Engineer: A glutamate sits right beside a patch of leucines, isoleucines and methionines on our target, a TrkA family potassium uptake protein from Eubacteriales.

The target sequence, possibly a single domain, is: MKRKEFVVFGVGDFGMYVAKTLANSGATVMVVDKDEERLEQIASEVTHTICADATNPEAVKQLGIGNYDGAIIGIGRSLETSALITMQLKELNVPFIMAKASTDMEGRILSRIGADKVIFPDRAMGIRVGNDIMNGNYFEAIELSDEYSIVDMAVPSNWAGKTLEQLNIRSRYGISIIGIRGLEETNVNPPASYALHPQDVLIVLGHNTEIQKLREMTNYK

The starting minibinder, with three helices and 66 residues, is: DKIEKILEEIVKILKKLFKESPEMAKEALKIIKKFIKENKGLTEEDLEKLLAKVRKVLKKAKEESQ

Predicted starting complex, target first:
């Protein structure tokens, strides 16, 4: 079976996790960065690490990546660097080039230079966080399906000081508390006698509509 | 439509500069990056000004290569 081969330019957070995910999926992964310390942090998790200045066309040619299946440019806020790398990769006939961009105009330029896919991970995350803040959802959410999720939520003020038994939450609210994150530890199977503290964070499983109703309760004055 | 044609011309110049002098392509790209940062809502008029700046880099590169 022929393994896929990818090169990742830049190991900031985005590039690092792309590289790790590709490697964990069985791909050959080369990582290129100017910072040797960043490379050392990922070296045991990828196939090759190269300390090089990828804006130098000769350095990129010497990587030997002309037969690679694709390249990912994870360098943020440096249009000049990303564009130079993209142009060099096009000269090497790399068949798939994905580039991170910060603005729509930068993305349009990178696409016309030759990037096959332009992504805006910071934009997407910023929109999600802003929506979560306005909805009072400061915590992570895991969607299990189109209909069900696991979410963190704050303890509603009218629940504080009461036990799970007193609140009878499943019967009254149609959701399941699968854990409580307290000050010291997370209790994944809280006893019915556990009294909720105002600073607890509830880990809730339920239908999205029931979760939404519950979150609106915590946002009321 | 005119915005697309201006972008095509800018990219053509960038590719030409890259083939002749990657350092001059880098200079042009720094100018493009700065211009985009300073000019929110890039209109056709803004892109014409940017194209003129990029063309100056190409002219400079030709003068320095003689």
């Amino acid at each position: 079976m022929k393994r896929k081969e990818f090169v990742v330019f830049g190991v900031g957070d985005f590039g690092m996790y792309v590289a790790k995910t590709l490697a964990n999926s069985g791909a050959t992964v080369m990582v290129v960065d100017k910072d040797e310390e960043r490379l050392e942090q990922i070296a045991s998790e990828v196939t090759h690490t190269i300390c090089a200045d990828a804006t130098n066309p000769e350095a990129v040619k010497q990587l030997g990546i002309g037969n690679y299946d694709g390249a990912i440019i994870g360098i943020g806020r440096s249009l000049e660097t990303s564009a130079l790398i993209t142009m060099q990769l096009k000269e090497l006939n790399v068949p798939f080039i994905m580039a991170k961009a910060s603005t729509d105009m930068e993305g349009r330029i990178l696409s016309r230079i030759g990037a096959d896919k332009v992504i805006f991970p910071d934009r997407a995350m910023g929109i999600r966080v802003g929506n979560d803040i306005m909805n009072g959802n400061y915590f992570e959410a895991i969607e299990l399906s189109d209909e069900y999720s696991i979410v963190d939520m704050a303890v509603p003020s009218n629940w504080a000081g009461k036990t799970l038994e007193q609140l009878n939450i499943r019967s009254r609210y149609g959701i399941s508390i699968i854990g409580i994150r307290g000050l010291e530890e997370t209790n994944v199977n809280p006893p019915a006698s556990y009294a909720l503290h105002p600073q607890d964070v509830l880990i809730v499983l339920g239908h999205n509509t029931e979760i939404q109703k519950l979150r609106e309760m915590t946002n009321y004055k | 439509d005119k915005i697309e044609k201006i972008l095509e011309e800018i990219v053509k110049i960038l590719k030409k500069l890259f083939k002749e002098s990657p350092e001059m392509a880098k200079e042009a790209l720094k100018i493009i990056k700065k211009f985009i940062k300073e000019n929110k809502g890039l209109t056709e008029e803004d892109l014409e000004k940017l194209l003129a700046k990029v063309r100056k880099v190409l002219k400079k590169a030709k003068e320095e290569s003689q």

Analyst: Every structure and effect we discuss is computed, and none is confirmed by experiment. Each mutant alters the binder and is compared with the working design, the best one so far.

Engineer: What do p.Val11Ala, p.Lys15Ala and p.Leu47Tyr do? Val11 rests on target Arg112 and Ile113, Lys15 on Ile113, and Leu47 on Met105.

Analyst: The modelled interaction gets much weaker. Both alanines lose target Ile113, and while Tyr47 keeps Met105, binder Leu7 and Leu42 leave it. Binder Leu14 and Phe35 pick up Ile113 and Met105, apparently without making up for the lost packing.

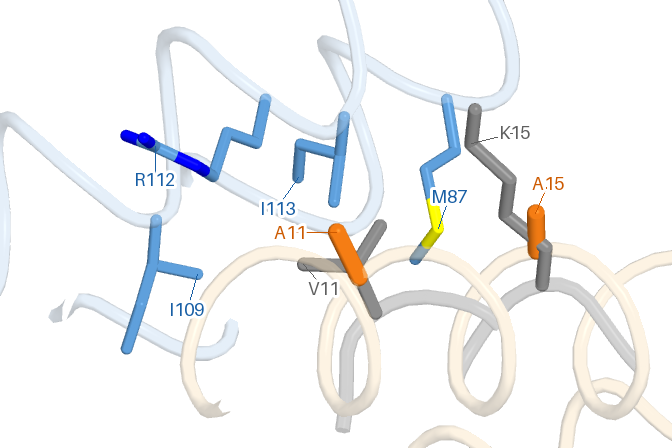
Mutations p.Val11Ala and p.Lys15Ala, with old side chains gray, new ones orange, and target Met87, Ile109, Arg112 and Ile113 blue. The close-ups each come from a single predicted structure, whose polar contacts are dashed; the text follows the consensus of the predictions, so the two can differ.

Engineer: And p.Lys26Arg with p.Lys30Ile? In helix 2, Lys26 lies against target Leu84 and Lys30 against Glu80.

Analyst: That is a predicted gain, and both enter the working design. Arg26 keeps Leu84 and hydrogen-bonds to target Thr55, while Ile30 packs against Glu80. Binder Lys33 also settles against Glu80, losing its bond to the target's Arg77 backbone. Arginine's longer reach may help, though neither mutation is isolated.

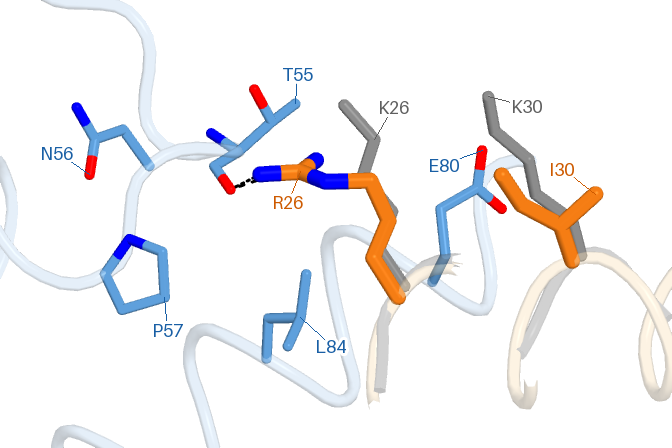
Mutations p.Lys26Arg and p.Lys30Ile beside target Thr55, Glu80 and Leu84.

Engineer: What about p.Leu7Phe and p.Phe18Tyr? Leu7 touches target Met105, Arg108 and Arg112, and Phe18 sits among Pro57, Leu84, Met87, Gln88 and Glu91.

Analyst: The calculation disfavors the pair. Both positions keep their partners, and Tyr18 adds a hydrogen bond to target Gln88, so the contacts don't explain the loss.

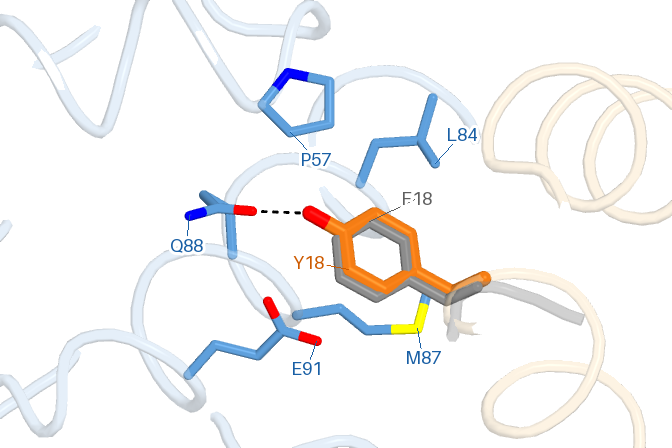
Mutation p.Phe18Tyr among target Pro57, Leu84, Met87, Gln88 and Glu91.

Engineer: Take p.Ile32Thr, p.Lys33Arg and p.Leu42Met. Ile32 grazes target Leu79 and Ile109, Lys33 touches Leu79 and forms a salt bridge with Glu80, and Leu42, in a loop, meets Met105.

Analyst: They are predicted to strengthen binding, and all three are carried forward. Thr32 now rests on target Leu79, Arg33 keeps the lysine's contacts and adds Ser78, and Met42 stays on Met105. A closer fit around Leu79 is a plausible reason, but the credit belongs to the set.

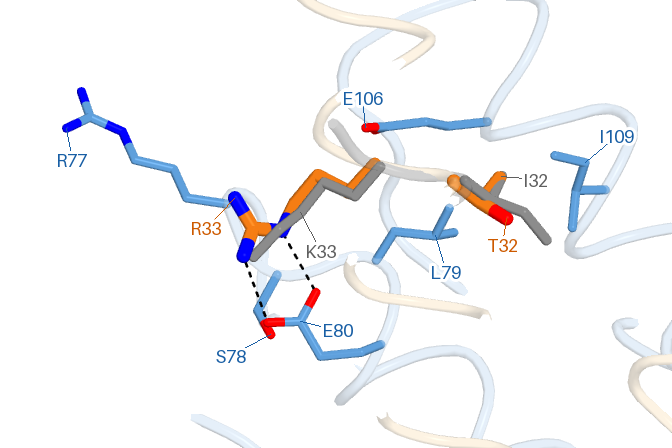
Mutations p.Lys33Arg and p.Ile32Thr near target Ser78, Leu79, Glu80 and Ile109.

Engineer: How do p.Phe18Tyr, p.Ala25Ile and p.Thr32Phe fare? Phe18 occupies its pocket around target Met87, Ala25 just brushes Leu84, and Thr32 has Leu79.

Analyst: The predicted effect is strongly negative. Tyr18 hydrogen-bonds to target Glu91 but leaves Pro57 and Leu84. Ile25 presses on Leu84 and Met87, and Phe32 adds Ile109. The extra bulk may crowd the ring at position 18 out of place.

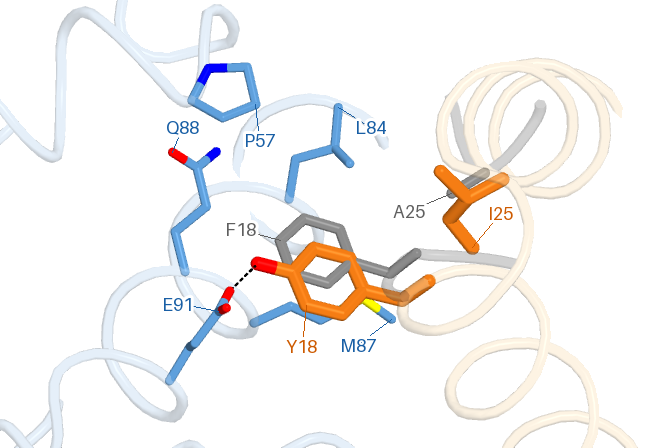
Mutations p.Phe18Tyr and p.Ala25Ile with target Pro57, Leu84, Met87 and Glu91.

Engineer: Consider p.Glu4Asp with p.Pro22Leu. Glu4 forms salt bridges with target Arg108 and Arg112, and Pro22 leans on target Pro57.

Analyst: A large predicted loss follows. Asp4 keeps both bridges and Leu22 still meets Pro57, so the contacts offer no clear cause.

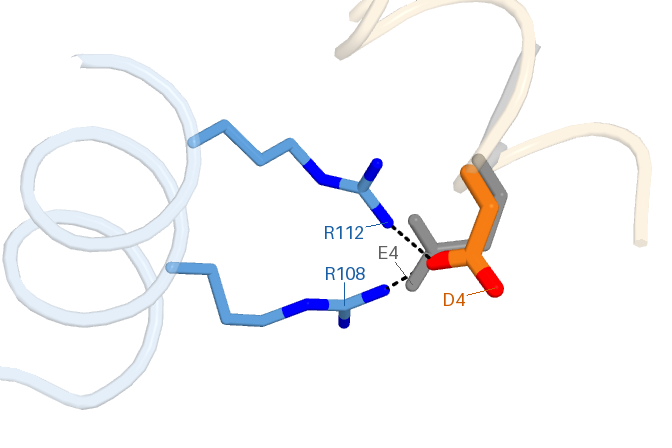
Mutation p.Glu4Asp opposite target Arg108 and Arg112.

Engineer: What happens with p.Glu4Arg, p.Leu7Met and p.Leu29Phe? Glu4 pairs with those arginines, Leu7 touches them and target Met105 and Ile109, and Leu29 covers Glu80, Ala83 and Leu84.

Analyst: Binding is predicted to weaken sharply. Arg4 loses both bridges, Met7 leaves target Arg108, and Phe29 extends to Met87 and Ile113. Binder Lys15 also loses a hydrogen bond to the Arg112 backbone. A positive charge facing two arginines is probably costly, though the larger ring could contribute.

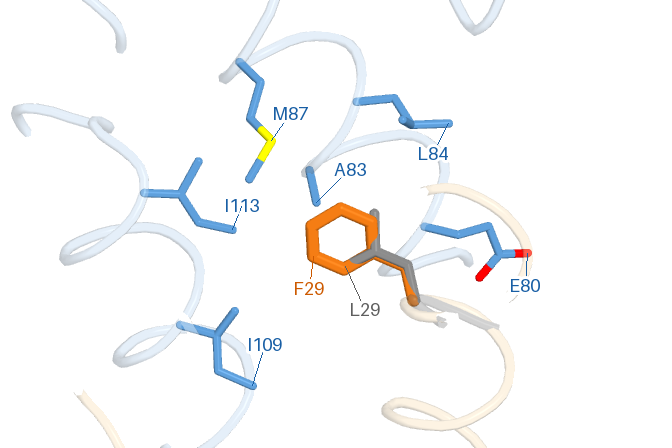
Mutation p.Leu29Phe against target Glu80, Ala83, Leu84, Met87 and Ile113.

Engineer: And p.Ile3Val with p.Ile36Arg? Ile3 scarcely reaches target Arg108, while Ile36 rests on Met105.

Analyst: This mutant is heavily disfavored by the calculation. It has no reliable placement on the target, so its contacts can't be read. Putting a charge against nonpolar Met105 may be the trouble.

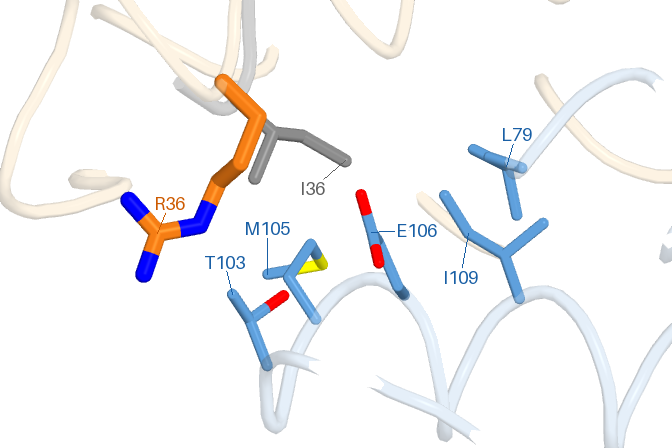
Mutation p.Ile36Arg, overlaid on the working design's pose, near target Leu79, Met105 and Glu106.

Engineer: Suppose p.Glu4Asp comes with p.Pro22Gln. Again the old residues meet the target's arginine pair and Pro57.

Analyst: The predicted effect is about neutral, and the working design stays. Asp4 holds both bridges, Gln22 touches Pro57, and binder Arg26 gains a bond to the target's Thr55 backbone. Since the earlier aspartate mutant differs only at position 22, its loss points to the leucine.

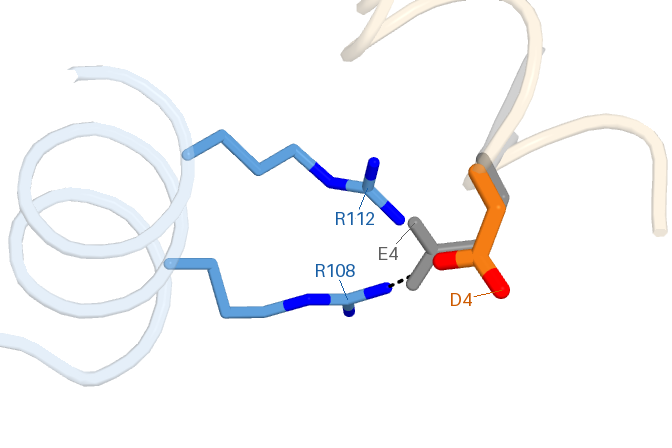
Mutation p.Glu4Asp with target Arg108 and Arg112.

Engineer: What of p.Glu4Met and p.Lys15Arg? Glu4 has its salt bridges, and Lys15 lies on target Ile113 while bonding to the Arg112 backbone.

Analyst: The modelled interaction becomes far weaker. Arg15 adds a bond to the Ile113 backbone, but Met4 only skims Arg112. Losing the charge pairing likely outweighs the added bond.

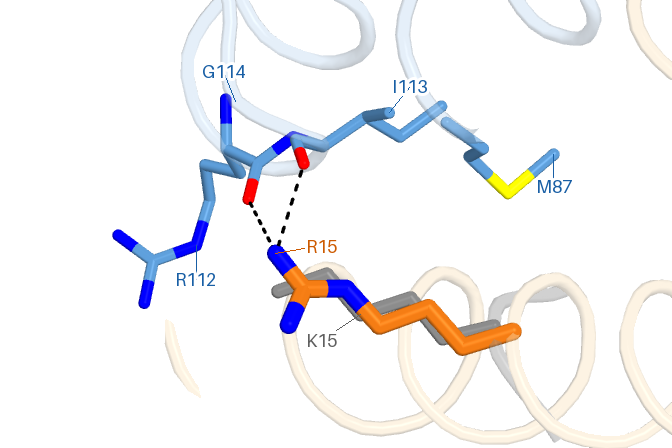
Mutation p.Lys15Arg beside target Met87, Arg112 and Ile113.

Engineer: How about p.Leu7Arg, p.Leu14Val and p.Phe18Ala? Leu7 lies along the target helix bearing Arg108 and Arg112, Leu14 lightly touches Met87 and Ile109, and Phe18 fills its pocket.

Analyst: The predicted loss is large, and the binding arrangement becomes uncertain. Plausibly, alanine leaves the pocket empty while Arg7 brings like charges together, but their effects can't be separated.

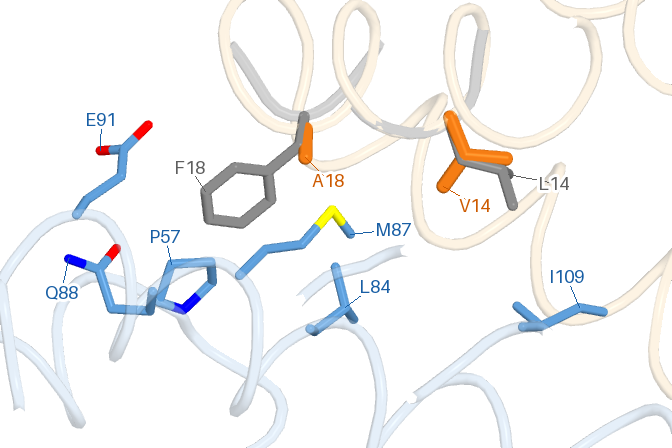
Mutations p.Phe18Ala and p.Leu14Val, overlaid on the working design's pose, with target Leu84, Met87 and Ile109.

Engineer: And p.Pro22Leu with p.Leu58Asn? Pro22 contacts target Pro57, whereas binder Leu58, in helix 3, has no consistent target partner.

Analyst: The calculation strongly disfavors them. Leu22 keeps Pro57, Asn58 finds no partner, and binder Thr32 loses target Leu79. Leucine at 22 is again suspect, although a polar Asn58 might also unsettle the binder's fold.

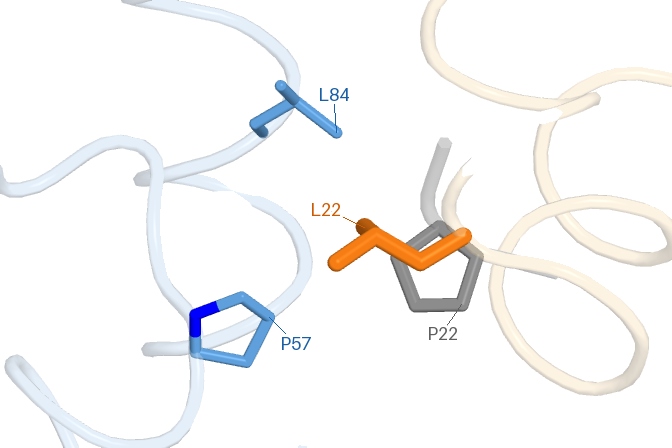
Mutation p.Pro22Leu next to target Pro57 and Leu84.

Engineer: Take p.Glu8Asp, p.Phe18Lys and p.Arg26Met. Glu8 packs and pairs with target Arg112, Phe18 is in its pocket, and Arg26 bonds to target Thr55 and touches Leu84.

Analyst: Their predicted effect is negative. Asp8 keeps only the salt bridge, and Met26 loses the hydrogen bond. Lys18 bonds to target Gln88 and pairs with Glu91 but leaves Leu84. Binder Leu7, Lys15 and Thr32 also shed contacts, so the new polar links seem not to repay what is lost.

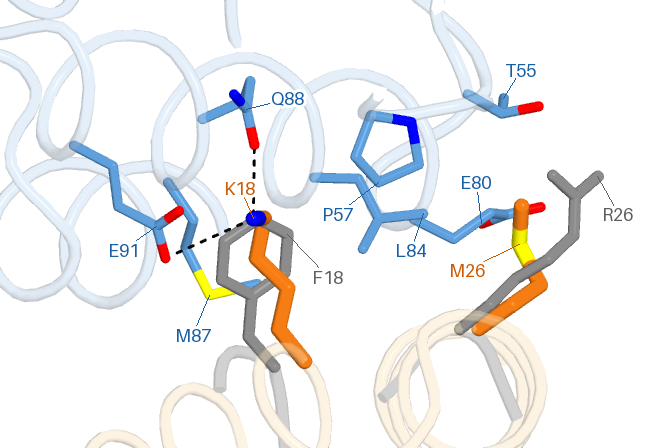
Mutations p.Phe18Lys and p.Arg26Met among target Thr55, Leu84, Gln88 and Glu91.

Engineer: What do p.Lys15Arg, p.Leu29Ile and p.Ile30Glu bring? Lys15 holds target Arg112 and Ile113, Leu29 covers Glu80, Ala83 and Leu84, and Ile30 rests on Glu80.

Analyst: They are predicted to weaken binding greatly. Arg15 adds its Ile113 backbone bond and Ile29 adds target Leu79 and Met87, but Glu30 lands close to Glu80. Repulsion between the two acids is a likely contributor.

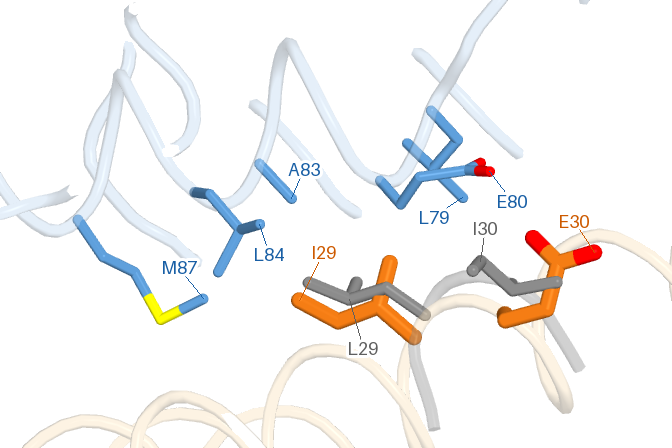
Mutations p.Leu29Ile and p.Ile30Glu facing target Leu79, Glu80, Leu84 and Met87.

Engineer: And p.Glu4Asp with p.Lys15Ile? Glu4 bridges the target arginines, and Lys15 has its Arg112 backbone bond and Ile113 contact.

Analyst: The modelled interaction is essentially unchanged, so neither is adopted. Asp4 retains both bridges, while Ile15 gives up the lysine's contacts and merely grazes target Met87. That suggests the backbone bond is dispensable.

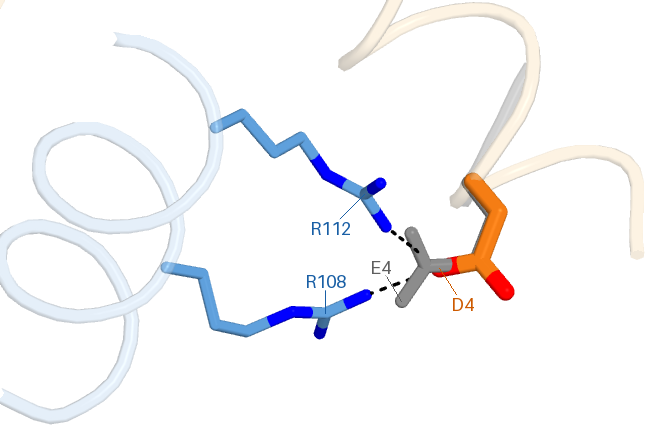
Mutation p.Glu4Asp alongside target Arg108 and Arg112.

Engineer: Consider p.Arg26Gln, p.Leu29His and p.Thr32Ile. Arg26 meets target Thr55 and Leu84, Leu29 spans Glu80, Ala83 and Leu84, and Thr32 touches Leu79.

Analyst: The predicted effect is severely negative, with no dependable pose to inspect. A polar histidine may suit the nonpolar surface of Ala83 and Leu84 poorly, and glutamine may fall short of Thr55.

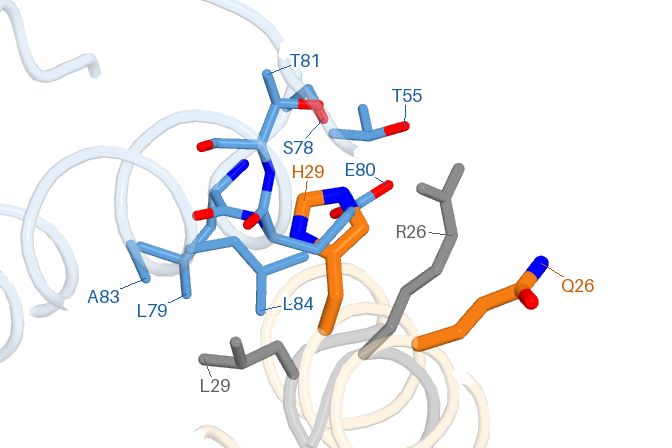
Mutations p.Leu29His and p.Arg26Gln, overlaid on the working design's pose, near target Thr55, Glu80, Ala83 and Leu84.

Engineer: What about p.Leu14Ile, p.Pro22Val and p.Glu45Lys? Leu14 brushes target Met87 and Ile109, Pro22 sits on target Pro57, and Glu45 has no lasting target contact.

Analyst: The calculation favors this mutant, which becomes the working design. Ile14 packs against Met87, Val22 keeps Pro57, and binder Ile36 gains target Glu106. Lys45 still has no steady partner. The branched side chains may fit more snugly, but no mutation can be credited alone.

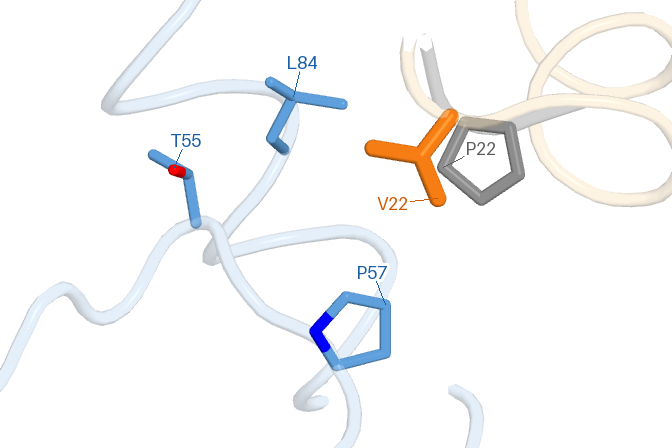
Mutation p.Pro22Val beside target Thr55, Pro57 and Leu84.

Engineer: And p.Glu4Tyr with p.Arg26Tyr? Glu4 pairs with the target arginines, while Arg26 bonds to target Thr55 and lies across Glu80 and Leu84.

Analyst: That gives a steep predicted loss, and the binder's position can't be trusted. Removing the acid at position 4 probably hurts, as in the arginine and methionine mutants, though replacing Arg26 may matter too.

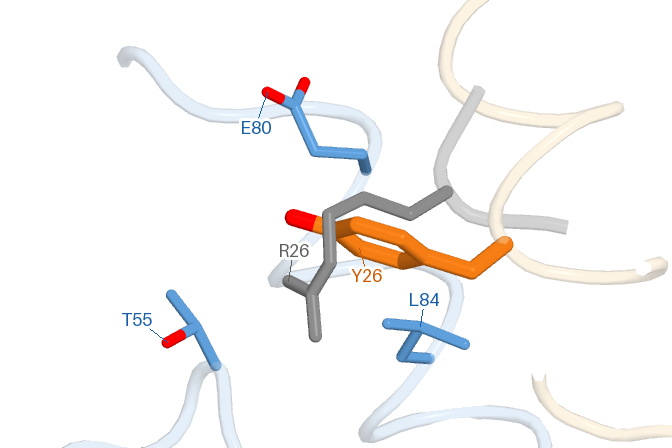
Mutation p.Arg26Tyr with target Thr55, Glu80 and Leu84.

Engineer: Which design comes out best overall?

Analyst: The one carrying p.Leu14Ile, p.Pro22Val, p.Lys26Arg, p.Lys30Ile, p.Ile32Thr, p.Lys33Arg, p.Leu42Met and p.Glu45Lys. Its modelled interaction is much stronger than the starting design's, and its interface is predicted with confidence.

Its sequence is: DKIEKILEEIVKIIKKLFKESVEMAREALIITRKFIKENKGMTEKDLEKLLAKVRKVLKKAKEESQ

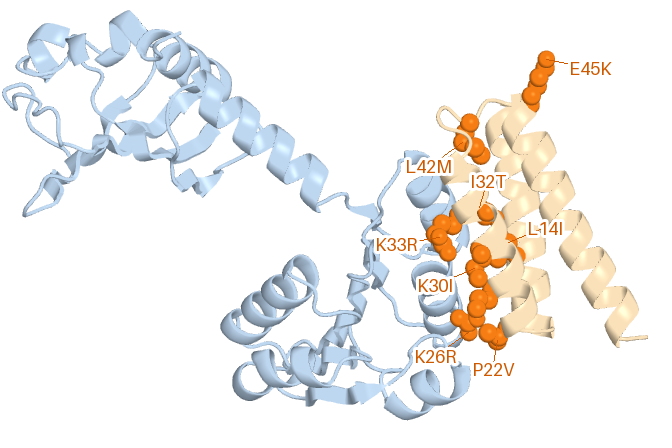
The whole final complex, with the target pale blue, the binder pale orange, and side chains that differ from the start as orange spheres.

Engineer: So what does this target want from a binder?

Analyst: The predictions favor a nonpolar center flanked by matching charges. In the center, binder Phe18 and Leu29 cover the target helix around Leu84, with Ile14 on Met87, Val11 on Ile113 and Val22 on Pro57. Binder Leu7, Ile36, Met42 and Leu47 surround target Met105.

On one flank, they favor acids at binder positions 4 and 8 facing the target's Arg108 and Arg112, with either glutamate or aspartate tolerated at 4. On the other, they favor binder Arg33 pairing with target Glu80, uncharged Ile30 beside it, small Thr32 on Leu79, and Arg26 reaching Thr55.

The disfavored mutants suggest avoiding loss of the acid at 4, an acid at 30, leucine at 22, polar or charged residues at 29 and 36, and tyrosine, lysine or alanine at 18. Most of this is inferred from mutations made together, and an added contact or hydrogen bond is no guarantee of a predicted gain.